# Designing a nanobody against a Rubinisphaera Crp/Fnr regulator

The target is a Crp/Fnr family transcriptional regulator from Rubinisphaera, possibly just one domain of it. The binding site combines strands, part of a helix and the start of the chain. Nothing here rests on binding measurements; every structure and outcome is predicted.

Target sequence: MYECETNVANCPIFRDMSEQEREAVFQLCEIREFRRGVSVLIEGNDHPHGVWTIRSGHCEVVHQSPEVGEKQVNFLHSGAIFGEISFFDPRPHSATVRVVEPAELLFFPTEALTELQESQPRAAQQFILNMGRIMAQKLRRIDARLLAEMVVTAGLPSSR

Starting nanobody: EVQLVESGGGLVQPGGSLRLSCAASGGDASLDDAGWFRQAPGKEREFVAAIDTSRDSTAYADSVKGRFTISADNSKNTAYLQMNSLKPEDTAVYYCAKSDDGNYDDWGQGTLVTVSS

In silico complex, binder last:
């Protein structure tokens, strides 16, 4: 969300939380600033594990492919999250996230979830629900892109 | 599904100007959060400019600050990139993108800008 840059409380990870719940999550976050060119996540690395939220700036998501080398797969700015896949399914990072405009990020470490569940279980529940909604939205966008690609490649008329 | 169509590209001499347009249609066609990107031959796509009309906020890559201006007209579901003082280095295919929740998921097919004498 664009409003995420103006007021951290408006970032999508805090959706539908009370002020007390948002504060509980925020207190467990680290605020990190990055200059242009820095890789926040590196494909194949096993850490750091946690969820990143972009407050301001722009990042690119890149992937190494044997067929084409480094390929940009997405651009992200204020309101976007990343690292959520390995947060839920711990594996080496599937892509590199690199800063292309100076950025301020929030980092919620994976281990912080247990502390949040004990101190503010409703905030933990809402945090997980918000991340699930964001992941569902990303999946729908991927599905829509795949369908559009199939229509163009096959020469089929749009039926929607 | 939203469709984005860029227009206004072409051949221009160094020091010239062009205005690119990005028209959105279908789906959620609002361009409240839009960006311009470009890809020069042999290079990766790079960020050029972004606009958030709800906060009247703009951002620009260092290479275009002072020369390019992004704007939007939400009554027409159209974003614009005014490009002044063009240089050969600005030669690229220019892409419009729509963002939702910080993700640029919807892209146009691009419009070619060539800056050459």
């Amino acid at each position: 969300m664009y409003e995420c840059e103006t007021n951290v409380a408006n970032c999508p990870i805090f959706r539908d939380m009370s002020e007390q719940e948002r504060e509980a999550v925020f207190q467990l976050c680290e605020i990190r600033e990055f200059r242009r060119g820095v890789s926040v996540l590196i494909e194949g690395n096993d850490h750091p594990h946690g969820v990143w939220t972009i407050r301001s700036g722009h990042c690119e998501v890149v992937h190494q492919s044997p067929e084409v080398g480094e390929k940009q797969v997405n651009f992200l700015h204020s309101g976007a999250i990343f690292g959520e896949i390995s947060f839920f399914d711990p594996r080496p990072h599937s892509a590199t996230v690199r800063v292309v405009e100076p950025a301020e990020l929030l980092f919620f470490p994976t281990e912080a979830l247990t502390e949040l569940q004990e101190s503010q279980p409703r905030a933990a529940q809402q945090f997980i629900l918000n991340m699930g909604r964001i992941m569902a939205q990303k999946l729908r966008r991927i599905d829509a892109r795949l369908l559009a690609e199939m229509v163009v490649t096959a020469g089929l008329p749009s039926s929607r | 599904e939203v469709q984005l169509v860029e227009s206004g590209g072409g051949l221009v001499q160094p020091g010239g100007s062009l205005r690119l347009s990005c028209a959105a249609s279908g789906g959620d066609a609002s361009l409240d959060d839009a960006g311009w990107f470009r890809q020069a031959p042999g290079k990766e796509r790079e960020f050029v400019a972004a606009i958030d009309t709800s906060r009247d906020s703009t951002a620009y890559a260092d290479s275009v600050k002072g020369r390019f201006t992004i704007s939007a007209d939400n009554s027409k579901n159209t974003a614009y990139l005014q490009m002044n003082s063009l240089k050969p280095e600005d030669t690229a295919v220019y892409y419009c993108a729509k963002s939702d929740d910080g993700n640029y998921d919807d892209w146009g097919q691009g419009t070619l800008v060539t800056v050459s004498s």

The target's strands supply His58, Asn74 and Phe75, with His77 in an adjoining loop, Arg141 in a helix and Tyr2 near the N-terminus. The nanobody meets them with its framework and its three CDR loops. Numbering is sequential along each chain, with no antibody scheme.

All mutations are in the binder. Each variant is built on and compared with the working design, the best one so far.

## 1. Does Y104S enhance predicted affinity over the starting design?

No, it is greatly diminished. The binder's Tyr104, in CDR3, hydrogen-bonds to the target's His58 and rests against His58, Phe75 and His77. Serine keeps a hydroxyl but lacks the ring and its reach, which probably leaves this aromatic patch uncovered. The variant has no reliable pose, so its contacts are unknown.

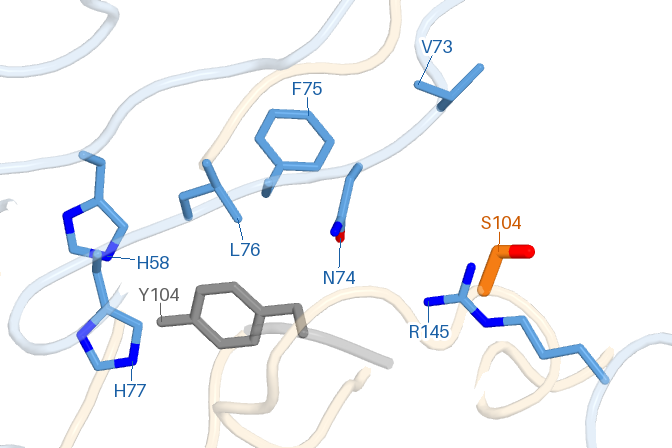
Y104S, laid onto the earlier design's pose near His58, Phe75 and His77, with the old side chain gray, the new one orange and target residues blue. Here and below, any dashes link polar atoms that lie close in one sampled model; the text follows the consensus of the predictions, so the two can differ.

## 2. Would G102N lose grip on the target?

Yes, its modelled grip loosens sharply. Gly102 in CDR3 makes a backbone-to-backbone hydrogen bond with the target's His77. Glycine permits close approaches and unusual backbone angles, either of which asparagine could spoil, though no dependable pose emerges to show how.

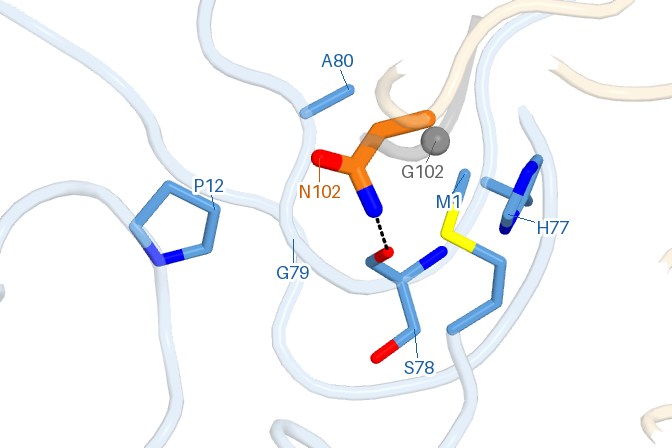
G102N near the target's His77, Ser78, Gly79 and Ala80.

## 3. Is S99K harmful or helpful?

Very harmful, by prediction. The small Ser99 in CDR3 lies against the target's His77 and hydrogen-bonds to it. Lysine's placement cannot be trusted, but it is plausibly too long for such a close fit.

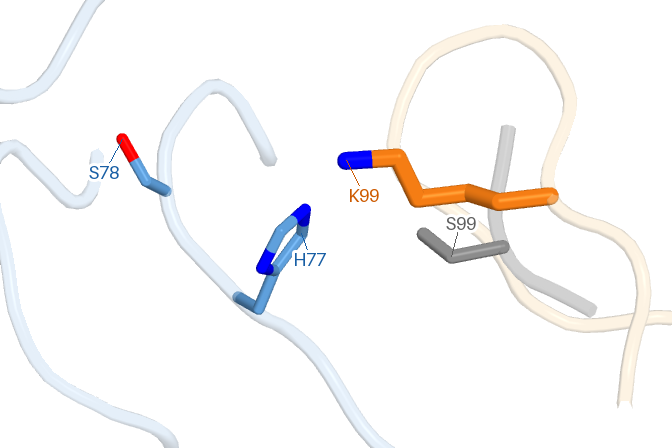
S99K beside the target's His77 and Ser78.

## 4. Would G102Q make the binder better?

Probably not; it looks far worse in the prediction. Glutamine carries its amide farther out than asparagine does, yet also yields no settled pose. The extra reach seems no remedy for disturbing the binder's backbone bond to the target's His77.

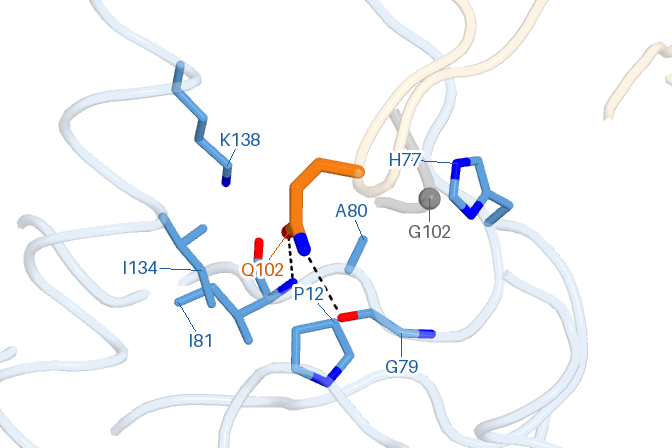
G102Q near the target's His77, Ala80 and Lys138.

## 5. Does binding get worse or better with Y104W?

Worse, the prediction says, though less severely than with serine. Tryptophan stays aromatic but is broader and lacks tyrosine's hydroxyl. Its pose is uncertain; the outcome suggests that a ring only partly reproduces Tyr104's fit with the target's His58, Phe75 and His77.

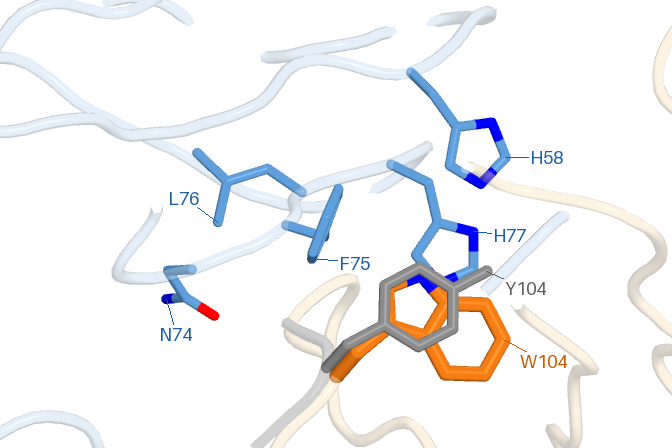
Y104W among the target's His58, Phe75 and His77.

## 6. In what direction, if any, would D33V/S57Q/N103W move binding?

Upward, as computed, and this becomes the working design. In CDR3, Asn103 only grazes the target, whereas Trp103 settles against the target's Val61, Asn74, Leu76, Ala80 and Lys138 and hydrogen-bonds to the backbone of Ile81. A large ring suits this largely nonpolar surface.

In CDR1, Val33 gives up aspartate's hydrogen bond to the target's His77 but touches Met1, Tyr2 and His77. In CDR2, Gln57 brushes the target's Tyr2 and Thr6, where serine had no lasting contact. The binder's Asp101 also gains a salt bridge to Arg141, and its Asp105 a hydrogen bond to Asn74. Tryptophan makes the most visible change, but the three mutations' contributions cannot be separated.

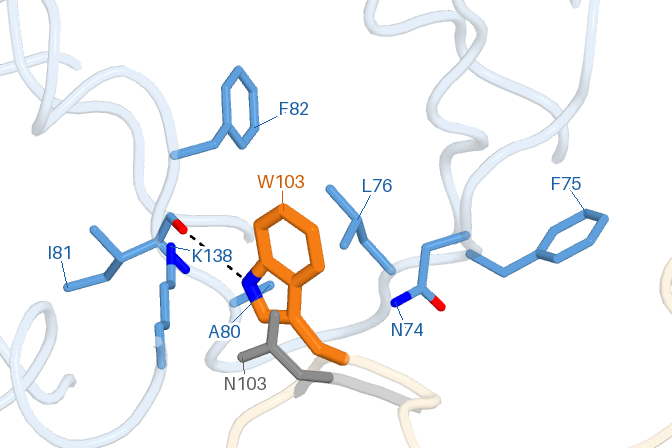
N103W among the target's Asn74, Leu76, Ala80, Ile81 and Lys138.

## 7. Does Y104T enhance predicted affinity over the working design?

No, it falls steeply. Here Tyr104 has its earlier contacts plus a backbone hydrogen bond with the target's Phe75. Threonine gives no credible pose and, like serine, is probably too short to stand in for the ring.

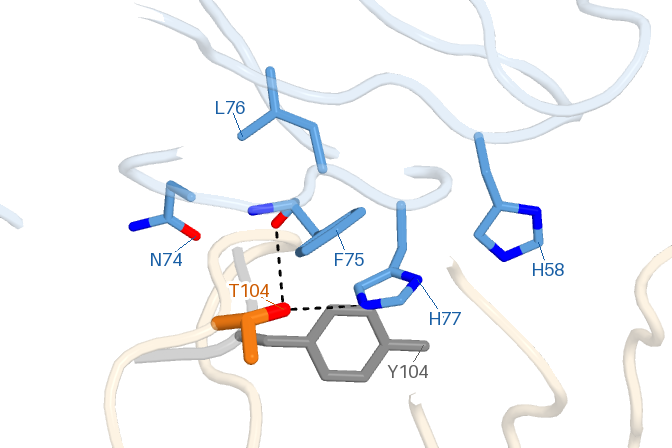
Y104T near the target's His58, Phe75 and His77.

## 8. Would G102L loosen the binder's grip?

Yes, the expected grip is much weaker, again without a trustworthy pose. Nonpolar leucine fares poorly just as the amides do, suggesting that the backbone contact with the target's His77 depends on glycine's small size or flexibility.

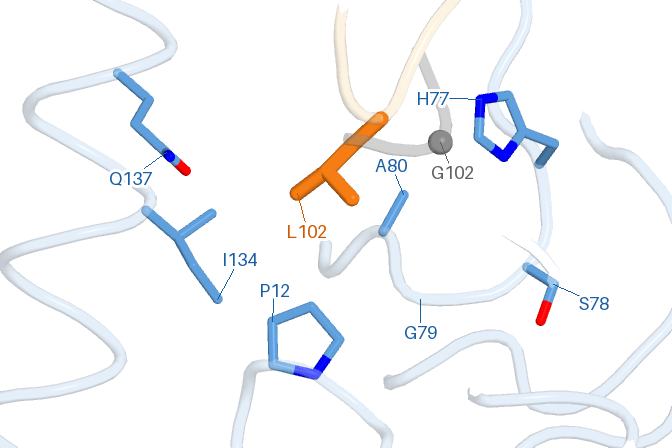
G102L near the target's Pro12, His77 and Ala80.

## 9. Is D106S harmful or helpful?

Neither, according to the prediction, and the working design stays. Neither aspartate nor serine at this CDR3 position keeps steady contact with the target. The neighbouring Asp105 loses its hydrogen bond to the target's Asn74, at no apparent net cost.

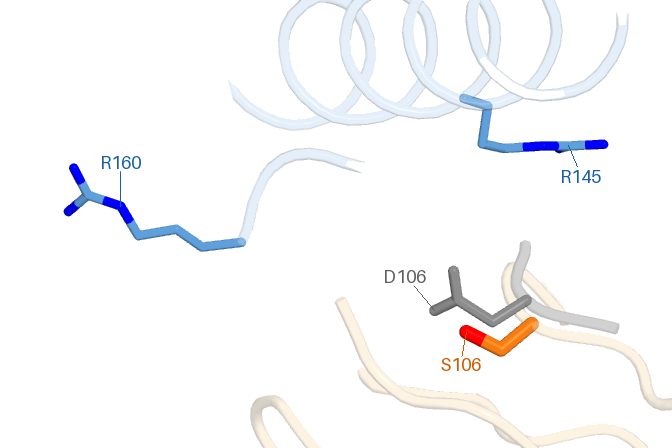
D106S with the target's Arg145 and Arg160.

## 10. Would S99H improve the binder?

Probably not; it is predicted to be much worse. Histidine can form hydrogen bonds, but its ring may not fit where Ser99 meets the target's His77. As with lysine, the pose is unresolved, so crowding remains an inference.

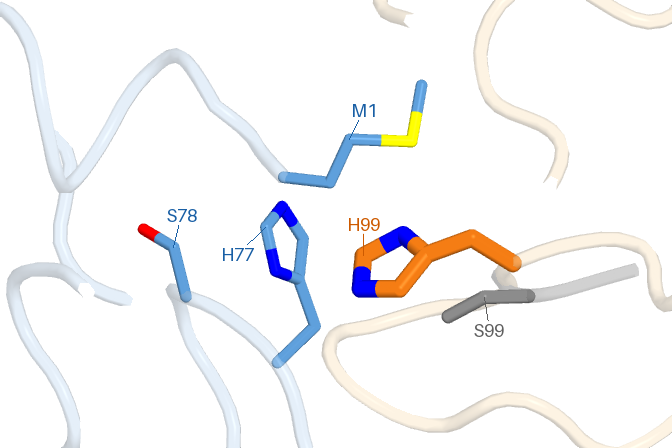
S99H near the target's Met1, His77 and Ser78.

## 11. Does binding get worse or better with D105N?

Better, most likely, and the prediction makes this the working design. Asp105 in CDR3 forms a salt bridge with the target's Arg141 and a hydrogen bond with Asn74. Asn105 loses both but still leans on Arg141, while the binder's Asp100 regains the salt bridge to Arg141 it had at the start. With Asp101 also nearby, removing one negative charge may ease competition for that arginine.

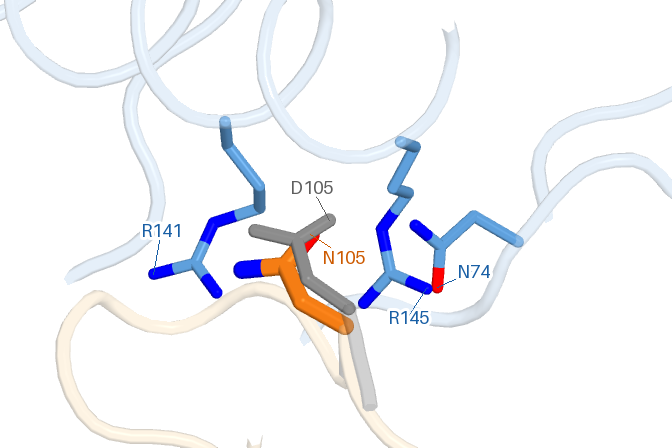
D105N beside the target's Asn74, Arg141 and Arg145.

## 12. Which way, if any, would D100L move binding?

Downward, in the model. Leucine at this CDR3 position still touches the target's Arg141 but cannot form Asp100's salt bridge. Nonpolar contact seems a poor substitute for the charge pair.

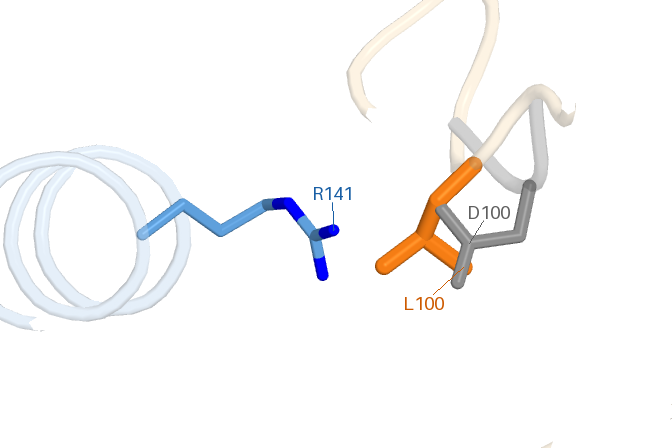
D100L beside the target's Arg141.

## 13. Does D100N show enhanced affinity?

No, predicted affinity is diminished. Asparagine nearly matches aspartate's shape and stays against the target's Arg141, but the salt bridge is gone. This points to the charge itself mattering at binder position 100, unlike at 105.

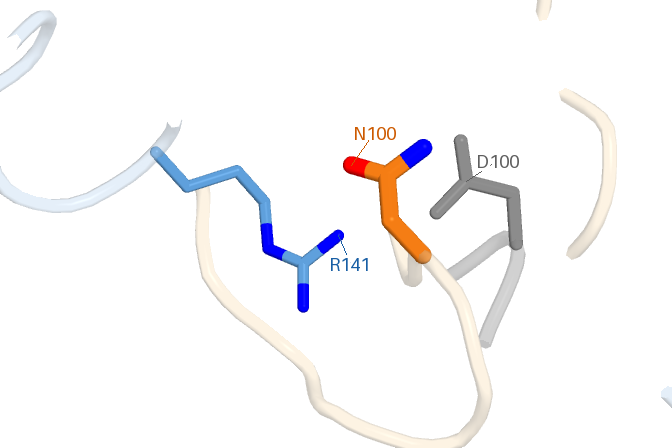
D100N beside the target's Arg141.

## 14. Would D52E/S99N/D100G lose grip on the target?

Yes, its computed grip slackens greatly. In CDR2, Asp52 only skims the target's Glu3; the longer Glu52 reaches Tyr2 but brings its negative charge close to Glu5. Asn99 loses serine's hydrogen bond and scarcely meets the target's His77, while Gly100 abandons Arg141.

The binder's Arg55 also loses its packing against Glu3, and Trp103 its bond to the Ile81 backbone. Charge repulsion and lost bonds could all contribute, so no single mutation takes the blame.

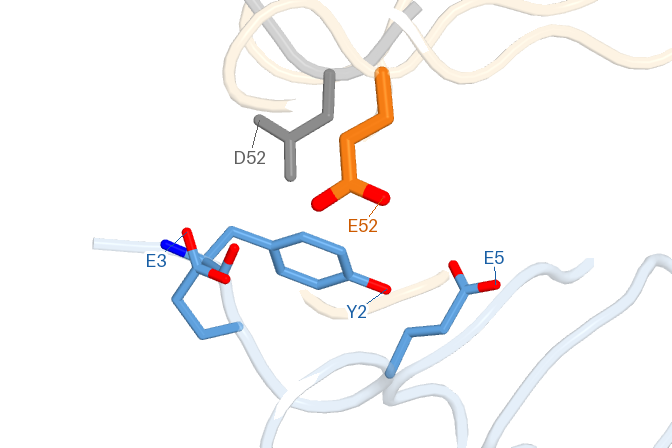
D52E near the target's Tyr2, Glu3 and Glu5.

## 15. Is R55S harmful or helpful?

Helpful, by prediction, so it joins the working design. Arg55 in CDR2 lies against the target's Tyr2 and Glu3 and forms a salt bridge with Glu3. Ser55 makes no persistent contact, but the binder's Asp52 now hydrogen-bonds to the backbone of Tyr2, and Gln57 rests against that residue. Removing the bulky arginine may let its neighbours fit more closely.

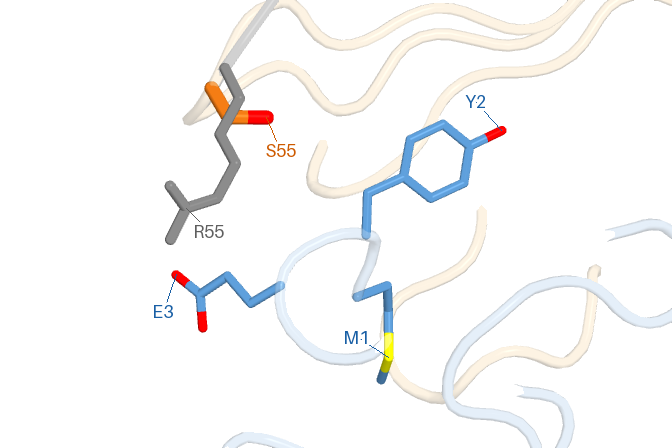
R55S near the target's Met1, Tyr2 and Glu3.

## 16. Would D100Y/N105H/D106S make the binder better?

Probably not; the modelled result is worse. Tyr100 replaces the salt bridge to the target's Arg141 with a hydrogen bond. His105 touches and hydrogen-bonds to Arg141 but lacks Asn105's backbone bond to the target's Arg145, and Ser106 stays uninvolved.

The binder's Asp52 gains a bond to the backbone of Met1, while Val33 loses touch with Met1. The missing salt bridge fits the other results at position 100, though it is not isolated here.

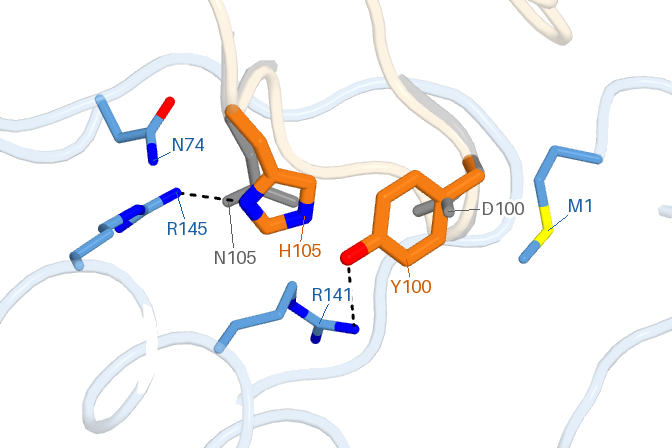
N105H and D100Y near the target's Asn74, Arg141 and Arg145.

## 17. Does binding get worse or better with V33T/Q57Y/N105D?

Much worse, the prediction indicates. Thr33 keeps valine's contact with the target's His77 but loses Met1. Tyr57 stays against the target's Tyr2 and trades glutamine's hydrogen bond to Thr6 for one to Glu5. Asp105 bonds to the target's Asn74 and forms salt bridges with Arg141 and Arg145.

Meanwhile, the binder's Asp100 loses its salt bridge, and Tyr104 parts from the target's His58. These losses may outweigh the new pairs. The result fits the idea of competition for Arg141, although the other two mutations could also be responsible.

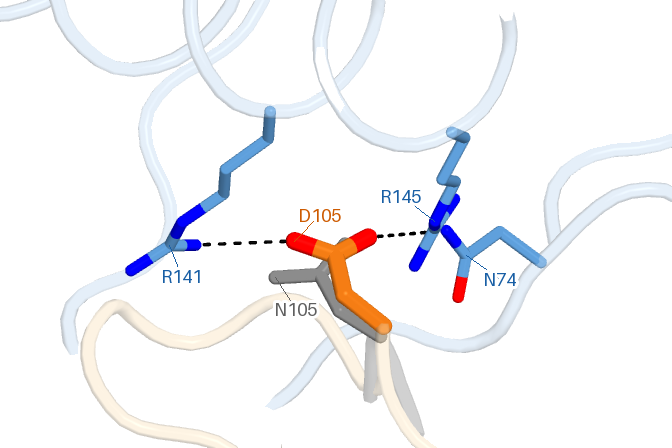
N105D beside the target's Asn74, Arg141 and Arg145.

## 18. In what direction, if any, would D101Y move binding?

Steeply downward, as modelled. Asp101 in CDR3 forms a salt bridge with the target's Arg141, whereas Tyr101 lies against Pro12 and Gln137. The binder's Asp106 picks up a salt bridge to Arg141, but apparently cannot make up for the one lost.

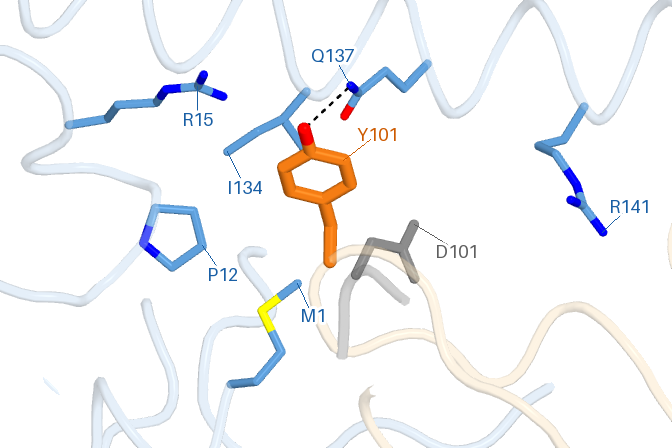
D101Y near the target's Pro12, Gln137 and Arg141.

## Which design comes out best?

The best design comes from variant 15 and carries D33V/R55S/S57Q/N103W/D105N. Its predicted binding is far better than the starting design's, and its interface is modelled with confidence.

Final sequence: EVQLVESGGGLVQPGGSLRLSCAASGGDASLDVAGWFRQAPGKEREFVAAIDTSSDQTAYADSVKGRFTISADNSKNTAYLQMNSLKPEDTAVYYCAKSDDGWYNDWGQGTLVTVSS

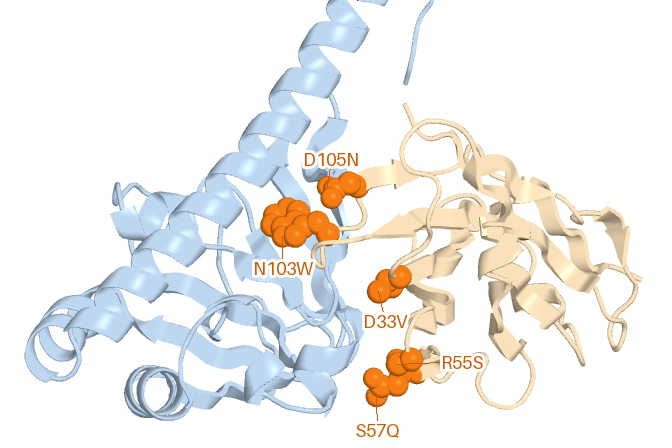
The final complex, with the target pale blue, the binder pale orange and side chains that differ from the start as orange spheres.

## What does this target want from a binder?

The predictions favor a closely fitted CDR3: serine at 99 and glycine at 102 against the target's His77, and tyrosine at 104 across His58, Phe75 and His77. Tryptophan at 103 covers the surface around the target's Leu76 and Ala80, though it is tested only together with Val33 and Gln57.

Near the target's Arg141, they favor aspartates at 100 and 101 with a neutral asparagine at 105, while 106 tolerates serine. At the target's N-terminus, a small serine at 55 appears to let Asp52 and Gln57 engage Tyr2. The framework's Phe37, Arg45 and Trp107 meet the target's Phe75, and its Asp62 pairs with Arg36, but these positions are untested.

The predictions argue against enlarging positions 99 or 102, replacing Tyr104, or removing the charge at 100 or 101. They also caution against adding salt bridges for their own sake, since those made by Arg55 and Asp105 appear to come at their neighbours' expense.